# An Antibody Against the Aromatic Face of an ABM Domain

A phenylalanine followed by three aspartates in a row marked this binding site, placing an oily ring directly beside a strongly acidic loop. The target was an ABM domain-containing protein from the Bacteroidota/Chlorobiota group, and the binder was an antibody Fv. All structures and binding outcomes described here were computed predictions, and none was measured in an assay.

Target sequence: MGKVVFSIRYEVLEDKLEDYFDVIRELKNIIDAEELEDYKVYKVHGKKNQFAELYTFASQEAYDNFDDDPDERVDILMSKLSDLLKPGTSEYLTLKEI

Starting antibody: VH: QVQLQQPGAELVRPGASVKLSCKASGYFSNFAIINWFKQRPDQGLEWIGRILWGFEATHYNQKFKDKAILTVDRSSSTAYMQLSSLTSEDSAVYYCTRNKELGDPNSALGYWGQGTSVTVSS VL: DVVMTQTPLSLPVSLGDQASISCRSSQTVEEDDGITYLHWYLQKPGQSPKLLIYKVSNRDSGVPDRFSGSGSGTDFTLKISRVEAEDLGVYFCSQSLEDPPTFGGGTKLEIK

Modelled complex:
């Protein structure tokens, strides 16, 4: 069974980039879930202020059973993240390894 | 315990806009997906679109892309759908739903609001 | 759009009868991983729809075992082994593999 990747791509408000990097750094330090194999954040090459978060699951079953643990610190960081994004620019895809 | 609370009815005039609310009780995962559906009397359900709770990423039925705008206000734990340029054809019951499986747009619809009946009348 | 066709449109029954509702999709709703994204909902009078069966045959929590789902390809069936008064209402099948997710037109289960 192949891996599953949930990807979310967006544009960050230009005057909020430093805050964005601070939030992502903290998220990388604390985000943890049994079903979640990996969490990576990428800059979109050739696109100003655009980034993608990739959540990797070891299988379709792990993805289907993903139980978001309501860690208060993660929730606060995700809320901050939402305020840093340019409205209307967020897009997501669920990708399956072939 | 996930529950979605919708106001029961809205009476609006043609040409106006209305903003329908869907209040989530308890904690909602950032990966929760809220869908919106339209149901006219004695008809099936018609998908309007969905929004990802934590990122406000939206996907719309092409039929509704110029009619509906989906948003989330995380501070009030409320999803919204704004309907614009209302006509009598927009008179319907509107439901918000949450997917059973988090982060999966292909999931069944495990949780349903009670629906808001919108009546567009002169 | 994937068209979901339900038969019959109305199904009058006596309490205790077995009921069978058919759903046909205009194309396969099975993903490459073998999972079929075909679901069943019940809408009782004056209520919102509620999930009964997901992914063809899995009962949602709290759904009695008198409800069962089956099928493959484009042909699916919901069966109620012994109809009770609380089972009355409109049944919908739905697919969620292809956007837009679509519903059948409904089957009204009613007392003769």
């Amino acid at each position: 069974m192949g891996k599953v990747v949930f990807s979310i791509r967006y544009e960050v408000l230009e005057d909020k980039l430093e805050d964005y990097f601070d939030v992502i750094r903290e998220l990388k330090n604390i985000i943890d879930a049994e079903e979640l194999e990996d969490y990576k954040v990428y800059k979109v090459h050739g696109k100003k202020n655009q980034f993608a978060e990739l959540y990797t699951f070891a299988s379709q079953e792990a993805y289907d059973n993903f139980d978001d643990d309501p860690d208060e610190r993660v929730d606060i960081l995700m809320s901050k993240l939402s305020d840093l994004l340019k409205p209307g620019t967020s897009e997501y895809l669920t990708l399956k390894e072939i | 315990q996930v529950q979605l609370q919708q106001p029961g009815a809205e009476l609006v005039r043609p040409g106006a806009s209305v903003k329908l609310s869907c209040k989530a009780s308890g904690y909602f995962s950032n990966f929760a997906i809220i869908n919106w559906f339209k149901q006219r009397p004695d008809q099936g359900l018609e998908w309007i679109g969905r929004i990802l709770w934590g990122f406000e990423a939206t996907h719309y039925n092409q039929k509704f892309k110029d009619k509906a705008i989906l948003t989330v206000d995380r501070s009030s734990s409320t999803a919204y759908m704004q309907l614009s340029s209302l006509t009598s054809e927009d008179s319907a019951v509107y439901y918000c739903t949450r997917n059973k499986e988090l982060g999966d747009p292909n999931s069944a619809l495990g949780y349903w609001g009670q629906g808001t009946s919108v009546t567009v009348s002169s | 759009d994937v068209v979901m066709t339900q038969t019959p449109l109305s199904l009058p029954v006596s309490l205790g009868d077995q009921a069978s509702i058919s759903c046909r999709s205009s194309q396969t709703v099975e993903e490459d991983d073998g999972i079929t994204y075909l679901h069943w909902y019940l809408q009782k009078p004056g209520q919102s729809p509620k999930l009964l069966i997901y992914k063809v045959s899995n009962r949602d929590s709290g759904v009695p075992d008198r409800f069962s789902g089956s099928g493959s390809g484009t042909d699916f069936t919901l069966k109620i082994s012994r109809v009770e008064a609380e089972d009355l209402g409109v049944y919908f099948c739905s697919q969620s593999l292809e956007d837009p997710p679509t519903f059948g037109g409904g089957t009204k289960l009613e007392i003769k």

Residues are numbered sequentially along each chain, without an antibody numbering scheme. Each candidate was made from, and compared with, the best design so far, called the template.

## The binding loops around the site

The first candidate combined heavy-chain asparagine 30 to aspartate, heavy-chain leucine 102 to valine and light-chain lysine 55 to histidine, and it seemed in the model to hurt binding. Asn30, in CDR-H1, had rested on target Met78, while Leu102, in CDR-H3, had grazed target Tyr63, Phe66 and Asp68. Lys55, in CDR-L2, had no lasting contact. The candidate could not be placed reliably on the target. An added negative charge near an acidic surface was a plausible cause, but the three changes could not be separated.

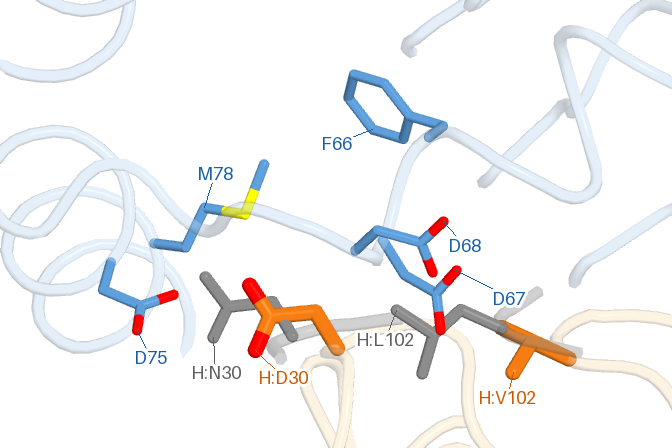
Heavy-chain asparagine 30 to aspartate and leucine 102 to valine near target Phe66, Asp68 and Met78, with old side chains gray, new ones orange and target residues blue. Each close-up shows one of several predicted models, with close polar atoms joined by dashes; the text follows the consensus of the predictions, so the two can differ.

Heavy-chain phenylalanine 55 to isoleucine, in CDR-H2, likely gave a poorer binder than the template, by prediction. Both side chains lay against target Ile8 and Tyr10, but the backbone hydrogen bond to target Ser90 disappeared. New CDR-H3 contacts with target Tyr63 and Tyr92 did not compensate. A broad ring may have seated the loop better than a smaller, branched side chain.

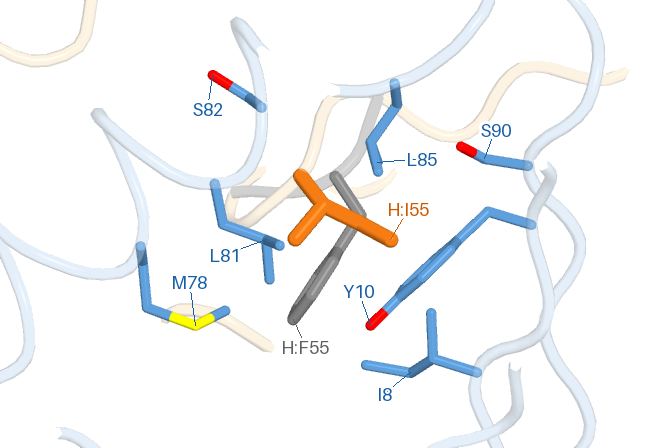
Heavy-chain phenylalanine 55 to isoleucine beside target Ile8, Tyr10 and Ser90.

Where light-chain aspartate 33 was changed to asparagine, predicted affinity was about preserved. This CDR-L1 residue lost its salt bridge with target Lys96, while heavy-chain Tyr27 gained a hydrogen bond to target Asp75. The bridge may have been worth little, as is common for charges exposed to water, or the new bond may have offset it. The template was kept.

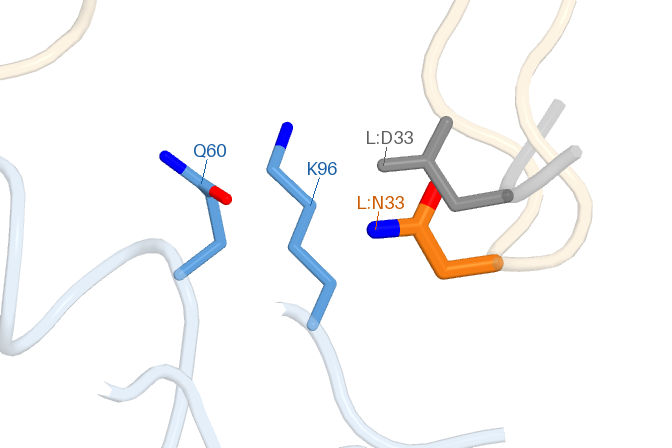
Light-chain aspartate 33 to asparagine near target Gln60 and Lys96.

The effect of heavy-chain phenylalanine 31 to leucine, in CDR-H1, was to reduce predicted binding. The ring had packed against target Tyr55 and Phe66. Leucine kept Phe66 but traded Tyr55 for Phe6, and heavy-chain Leu102 picked up target Asp67. Since leucine is also hydrophobic, the loss suggested that shape mattered among these aromatic neighbors.

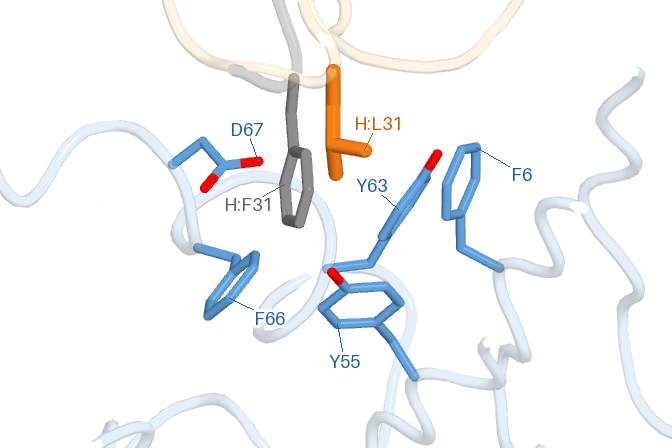
Heavy-chain phenylalanine 31 to leucine among target Phe6, Tyr55 and Phe66.

Heavy-chain leucine 52 to threonine appeared to weaken modelled binding. From CDR-H2, leucine had covered target Phe6 and Tyr92, whereas with threonine no dependable arrangement of the complex emerged. A shorter side chain bearing a hydroxyl was probably a poor cover for these rings.

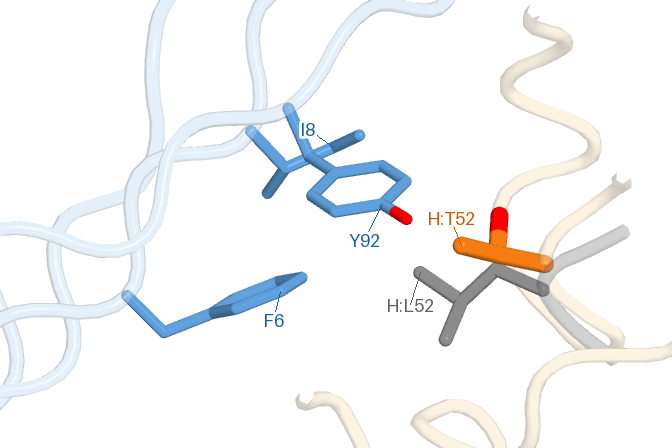
Heavy-chain leucine 52 to threonine near target Phe6, Ile8 and Tyr92.

## CDR-H1 and CDR-H2 on the hydrophobic surface

Heavy-chain asparagine 30 to isoleucine was predicted to make a better binder than the template. Isoleucine kept the contact with target Met78, added target Tyr55 and formed a backbone hydrogen bond to target Asp67. Next door, heavy-chain Phe31 now reached target Phe57 and Tyr63. Heavy-chain Leu102 met target Asp64, and heavy-chain Glu101 no longer sat close to that like charge. A nonpolar side chain presumably suited the methionine better than an amide did and helped settle the loop. This candidate became the template.

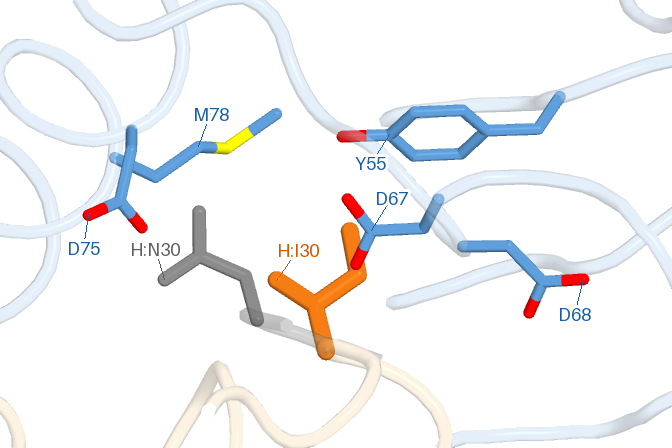
Heavy-chain asparagine 30 to isoleucine near target Tyr55, Asp67 and Met78.

When heavy-chain phenylalanine 31 to leucine was made in this new template, computed affinity slipped. The ring had been nested among target Phe6, Tyr55, Phe57, Tyr63 and Phe66, of which leucine retained only Phe6 and Phe66. Gains elsewhere, at target Glu53 and Tyr63, did not make up the difference. The same result in two backgrounds supported a preference for the larger, flat side chain.

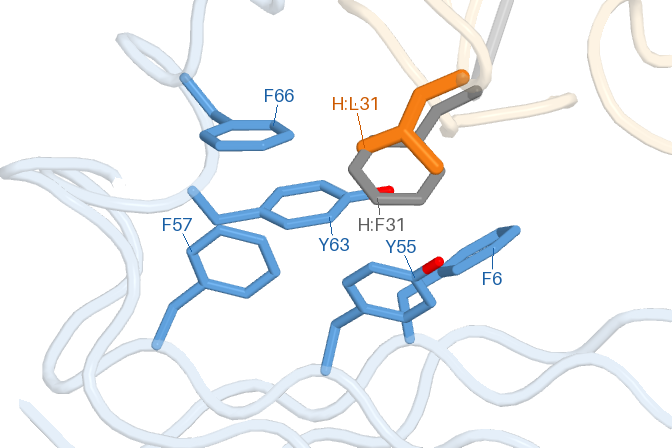
Heavy-chain phenylalanine 31 to leucine within target Phe6, Tyr55, Phe57, Tyr63 and Phe66.

Three heavy-chain changes, phenylalanine 28 to glutamine, phenylalanine 31 to tyrosine and leucine 52 to tryptophan, together reduced predicted binding. Residue 28, in CDR-H1, gave up a faint contact with target Asp67, and Trp52 covered target Phe6 and Tyr92 as leucine had. Tyr31 hydrogen-bonded to the backbone of target Tyr63 and packed against Tyr63, Phe66 and Asp67, but left Phe6, Tyr55 and Phe57. The antibody shifted, gaining hydrogen bonds at target Ser90 and Tyr92 while losing packing there. The added hydroxyl or the bulkier tryptophan may have displaced it, though neither was tested alone.

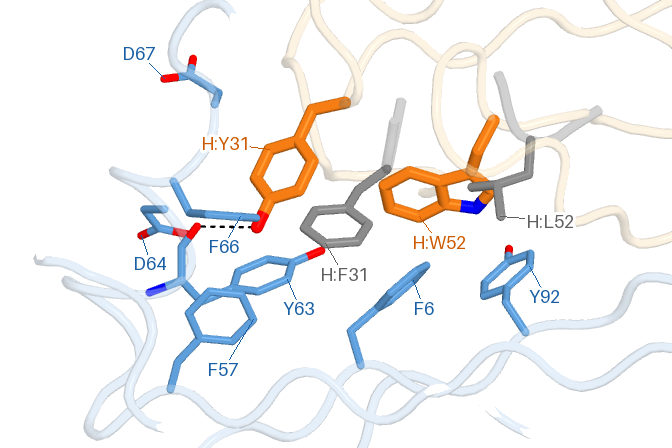
Heavy-chain phenylalanine 31 to tyrosine and leucine 52 to tryptophan near target Phe6, Tyr63, Phe66 and Tyr92.

Heavy-chain glycine 54 to leucine, in CDR-H2, seemed to help predicted binding. Glycine had only brushed target Ser82, whereas leucine reached target Ile8, probably filling a vacant hydrophobic space. Heavy-chain Tyr27 also formed hydrogen bonds to the backbone of target Asn65 and Phe66, although heavy-chain Ile30 lost target Tyr55. The change was carried forward with Ile30.

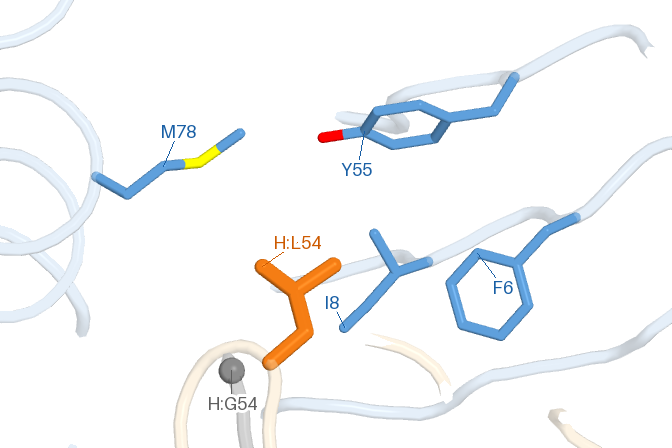
Heavy-chain glycine 54 to leucine near target Phe6, Ile8, Tyr55 and Met78.

## CDR-H3, the aromatic pocket and the acidic loop

Heavy-chain glycine 103 to phenylalanine, in CDR-H3, gave what was expected to be a poorer binder than the template. Glycine's backbone had hydrogen-bonded to target Thr94. The new ring instead lay among target Phe6, Tyr55, Phe57 and Phe66, and the antibody moved. CDR-H1 gained contacts with target Asp68 and Met78, but heavy-chain Tyr27 lost its bonds to the target backbone. The packing looked favorable and did not explain the loss, although the rigid ring may have fitted only at a cost elsewhere.

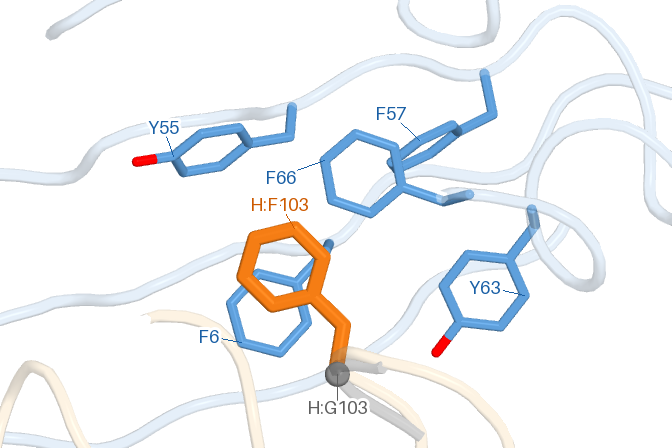
Heavy-chain glycine 103 to phenylalanine among target Phe6, Tyr55, Phe57 and Phe66, with the old binder laid onto the new pose.

Where heavy-chain glutamate 101 to tyrosine, heavy-chain glycine 103 to isoleucine and light-chain leucine 97 to phenylalanine were combined, predicted affinity climbed. In CDR-H3, residue 101 exchanged a salt bridge with target Lys96 for packing against target Asp64. Ile103 entered the pocket formed by target Phe6, Phe57, Tyr63 and Phe66, its backbone bonding to Tyr63 in place of Thr94. Light-chain residue 97, in CDR-L3, made no lasting contact in either form.

The antibody shifted, and heavy-chain Tyr27 moved from target Asn65 and Phe66 to Asp67, Asp68 and Pro70. Filling the pocket and removing an acid were both plausible benefits, but neither could be credited alone. All three changes entered the template.

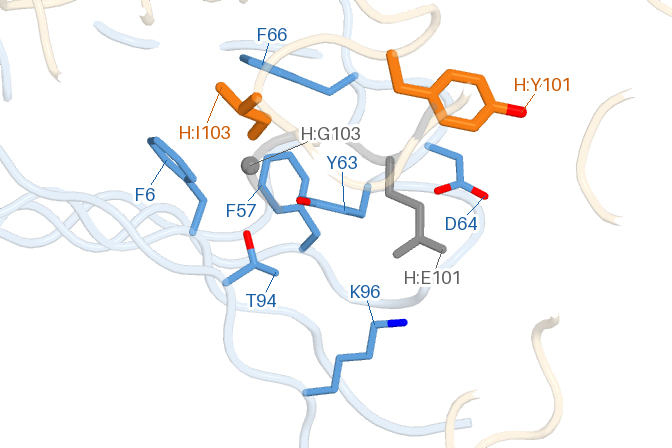
Heavy-chain glycine 103 to isoleucine and glutamate 101 to tyrosine near target Phe6, Phe57, Tyr63, Asp64, Phe66 and Lys96.

Changing heavy-chain leucine 102 to phenylalanine lowered computed binding. Leucine had rested on target Phe66, but the ring lay against Asp67 instead, and heavy-chain Leu54 lost target Ile8. The larger side chain apparently exchanged a hydrophobic partner for a less suitable charged one.

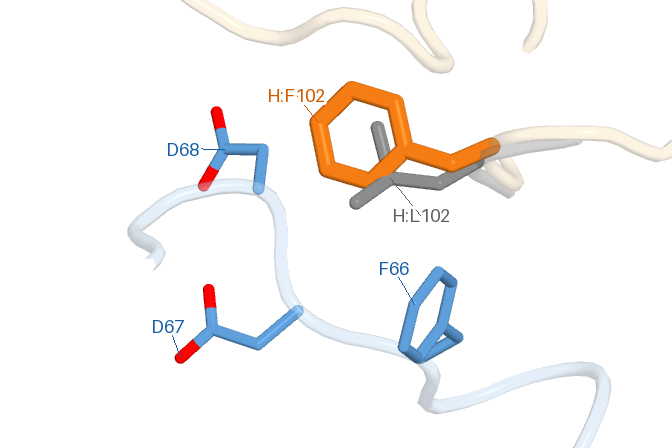
Heavy-chain leucine 102 to phenylalanine beside target Phe66, Asp67 and Asp68.

Heavy-chain serine 29 to glutamate, in CDR-H1, seemed to harm predicted binding. Serine had hydrogen-bonded to target Asp68, which glutamate merely pressed against. Heavy-chain Leu102 gained a contact there, but heavy-chain Tyr27 lost its bonds to target Asp67 and Asp68, and heavy-chain Leu54 left target Ile8. Replacing a hydrogen-bond donor with a negative charge probably unsettled the grip on the acidic loop.

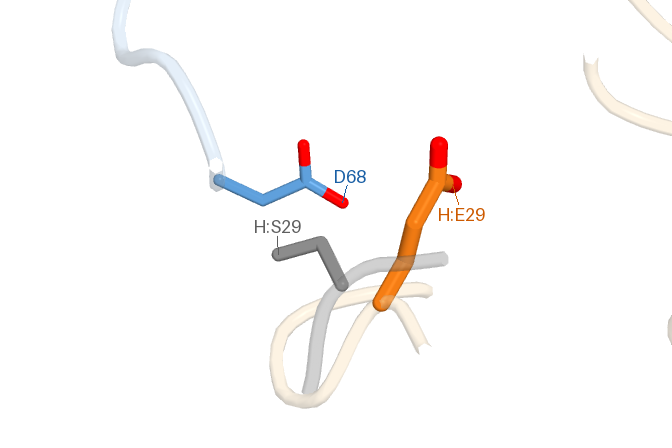
Heavy-chain serine 29 to glutamate beside target Asp68.

Heavy-chain isoleucine 103 to leucine was predicted to be on par with the template. Leucine retained the packing against target Phe6, Phe57 and Phe66 and the backbone bond to Tyr63, losing only the packing on Tyr63. The pocket seemed indifferent to branching in an aliphatic side chain of this size. Isoleucine stayed in the template.

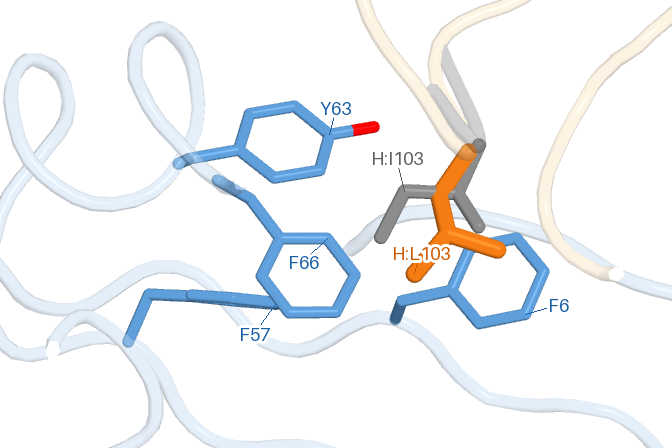
Heavy-chain isoleucine 103 to leucine among target Phe6, Phe57, Tyr63 and Phe66.

## The strand–helix groove and the charged edges

With heavy-chain phenylalanine 55 to isoleucine made in this template, modelled affinity fell. The ring had spanned a groove lined by target Ile8, Tyr10, Glu53, Leu81, Ser82 and Leu85. Isoleucine touched only Ile8, Leu85 and Ser90, and heavy-chain Leu54 lost Ile8. This time the backbone bond to Ser90 survived, which pointed to poorer filling of the groove as the likelier cause.

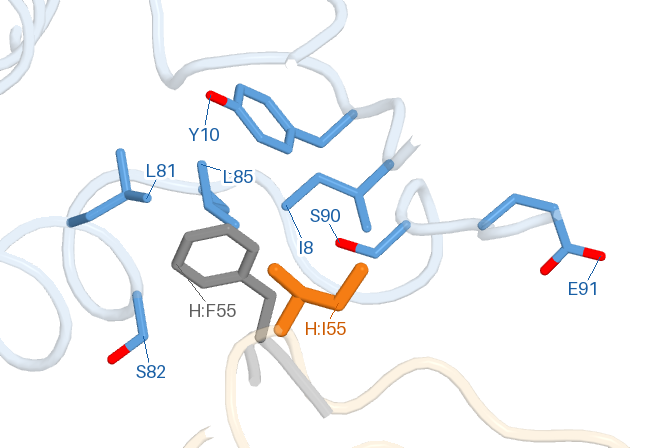
Heavy-chain phenylalanine 55 to isoleucine near target Ile8, Tyr10, Leu81, Leu85 and Ser90.

The result of heavy-chain tyrosine 101 to aspartate was weaker predicted binding. Both residues lay against target Asp64, but aspartate brought a like charge close to it. Repulsion, perhaps together with the loss of the ring's surface, was the probable explanation.

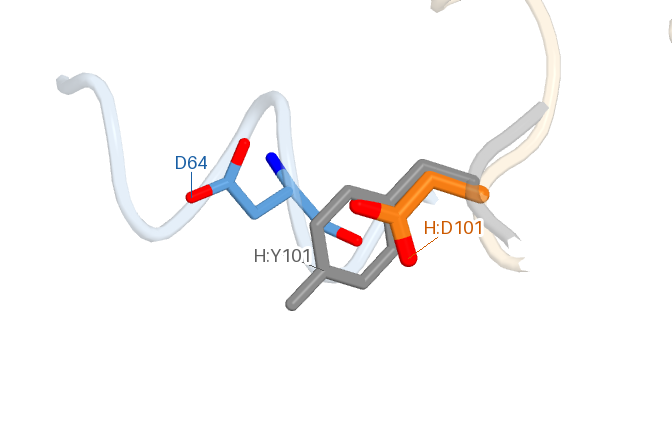
Heavy-chain tyrosine 101 to aspartate beside target Asp64.

Heavy-chain tyrosine 27 to leucine, light-chain glutamate 31 to arginine and light-chain tyrosine 37 to phenylalanine together seemed to hurt predicted binding severely. Leu27, in CDR-H1, kept neither the hydrogen bonds to target Asp67 and Asp68 nor the packing on Pro70. In CDR-L1, Phe37 lacked the hydroxyl that had bonded to target Lys96. Arg31 abandoned glutamate's salt bridge with Lys96 for one with target Asp64, and lay against Gln60. Heavy-chain Leu54 and light-chain Ile35 also lost contacts. Releasing both edges of the site at once may have caused the large drop, but each change's share was unknown.

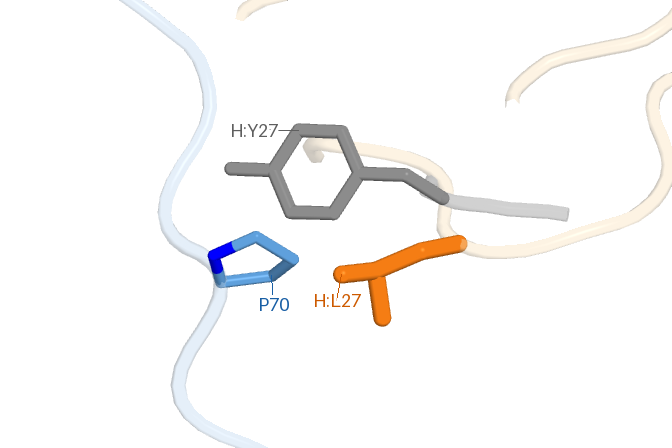
Heavy-chain tyrosine 27 to leucine near target Pro70, with the old binder laid onto the new pose.

Heavy-chain phenylalanine 55 to threonine, threonine 58 to histidine and leucine 102 to lysine made a candidate predicted to bind less well than the template. Thr55 hydrogen-bonded to target Ser90 but packed only against Leu85, and residue 58, in CDR-H2, had no lasting contact before or after. Lys102 exchanged packing on target Phe66 for a bond to its backbone, contact with Asp67 and a salt bridge with Asp68. Heavy-chain Tyr27 lost its bond to Asp68, and heavy-chain Leu54 lost target Ile8. The emptied groove agreed with the isoleucine results, though the lysine's own effect remained unresolved.

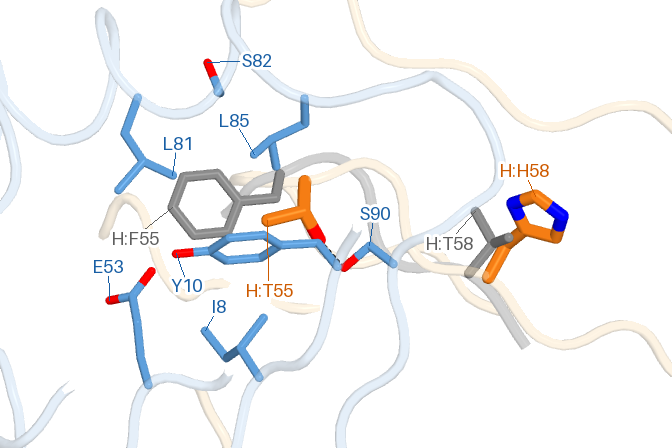
Heavy-chain phenylalanine 55 to threonine and threonine 58 to histidine near target Ile8, Tyr10, Leu85 and Ser90.

## What the site favored

The best design carried heavy-chain Ile30, Leu54, Tyr101 and Ile103 and light-chain Phe97. It was predicted to bind far better than the starting antibody, with a confidently modelled interface.

Final antibody: VH: QVQLQQPGAELVRPGASVKLSCKASGYFSIFAIINWFKQRPDQGLEWIGRILWLFEATHYNQKFKDKAILTVDRSSSTAYMQLSSLTSEDSAVYYCTRNKYLIDPNSALGYWGQGTSVTVSS VL: DVVMTQTPLSLPVSLGDQASISCRSSQTVEEDDGITYLHWYLQKPGQSPKLLIYKVSNRDSGVPDRFSGSGSGTDFTLKISRVEAEDLGVYFCSQSFEDPPTFGGGTKLEIK

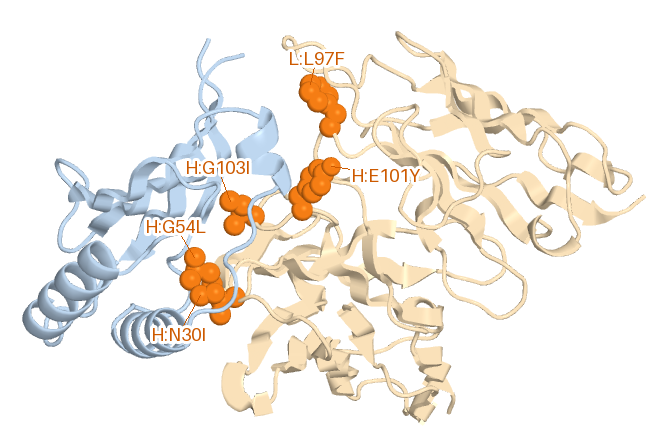
The final complex, with the target pale blue, the binder pale orange and side chains that differ from the start as orange spheres.

The predictions favored a hydrophobic center with side chains matched in size to each space. On the heavy chain, this meant phenylalanine at 55 for the groove by target Ile8 and Tyr10, phenylalanine at 31 against target Tyr55 and Phe66, and isoleucine or leucine at 103 in the aromatic pocket. Aliphatic residues at heavy-chain 30, 52, 54 and 102 covered target Met78, Tyr92, Ile8 and Phe66.

At the edges, the favored design offered hydroxyls to the acidic loop through heavy-chain Tyr27 and Ser29, and placed neutral heavy-chain Tyr101 against target Asp64. Light-chain Glu31 and Tyr37 held target Lys96, although their individual worth was untested, and the charge of light-chain Asp33 appeared dispensable in the starting design. The predictions argued against acids at heavy-chain 29 and 101, smaller side chains at 31, 52 and 55, and phenylalanine at 102 or 103.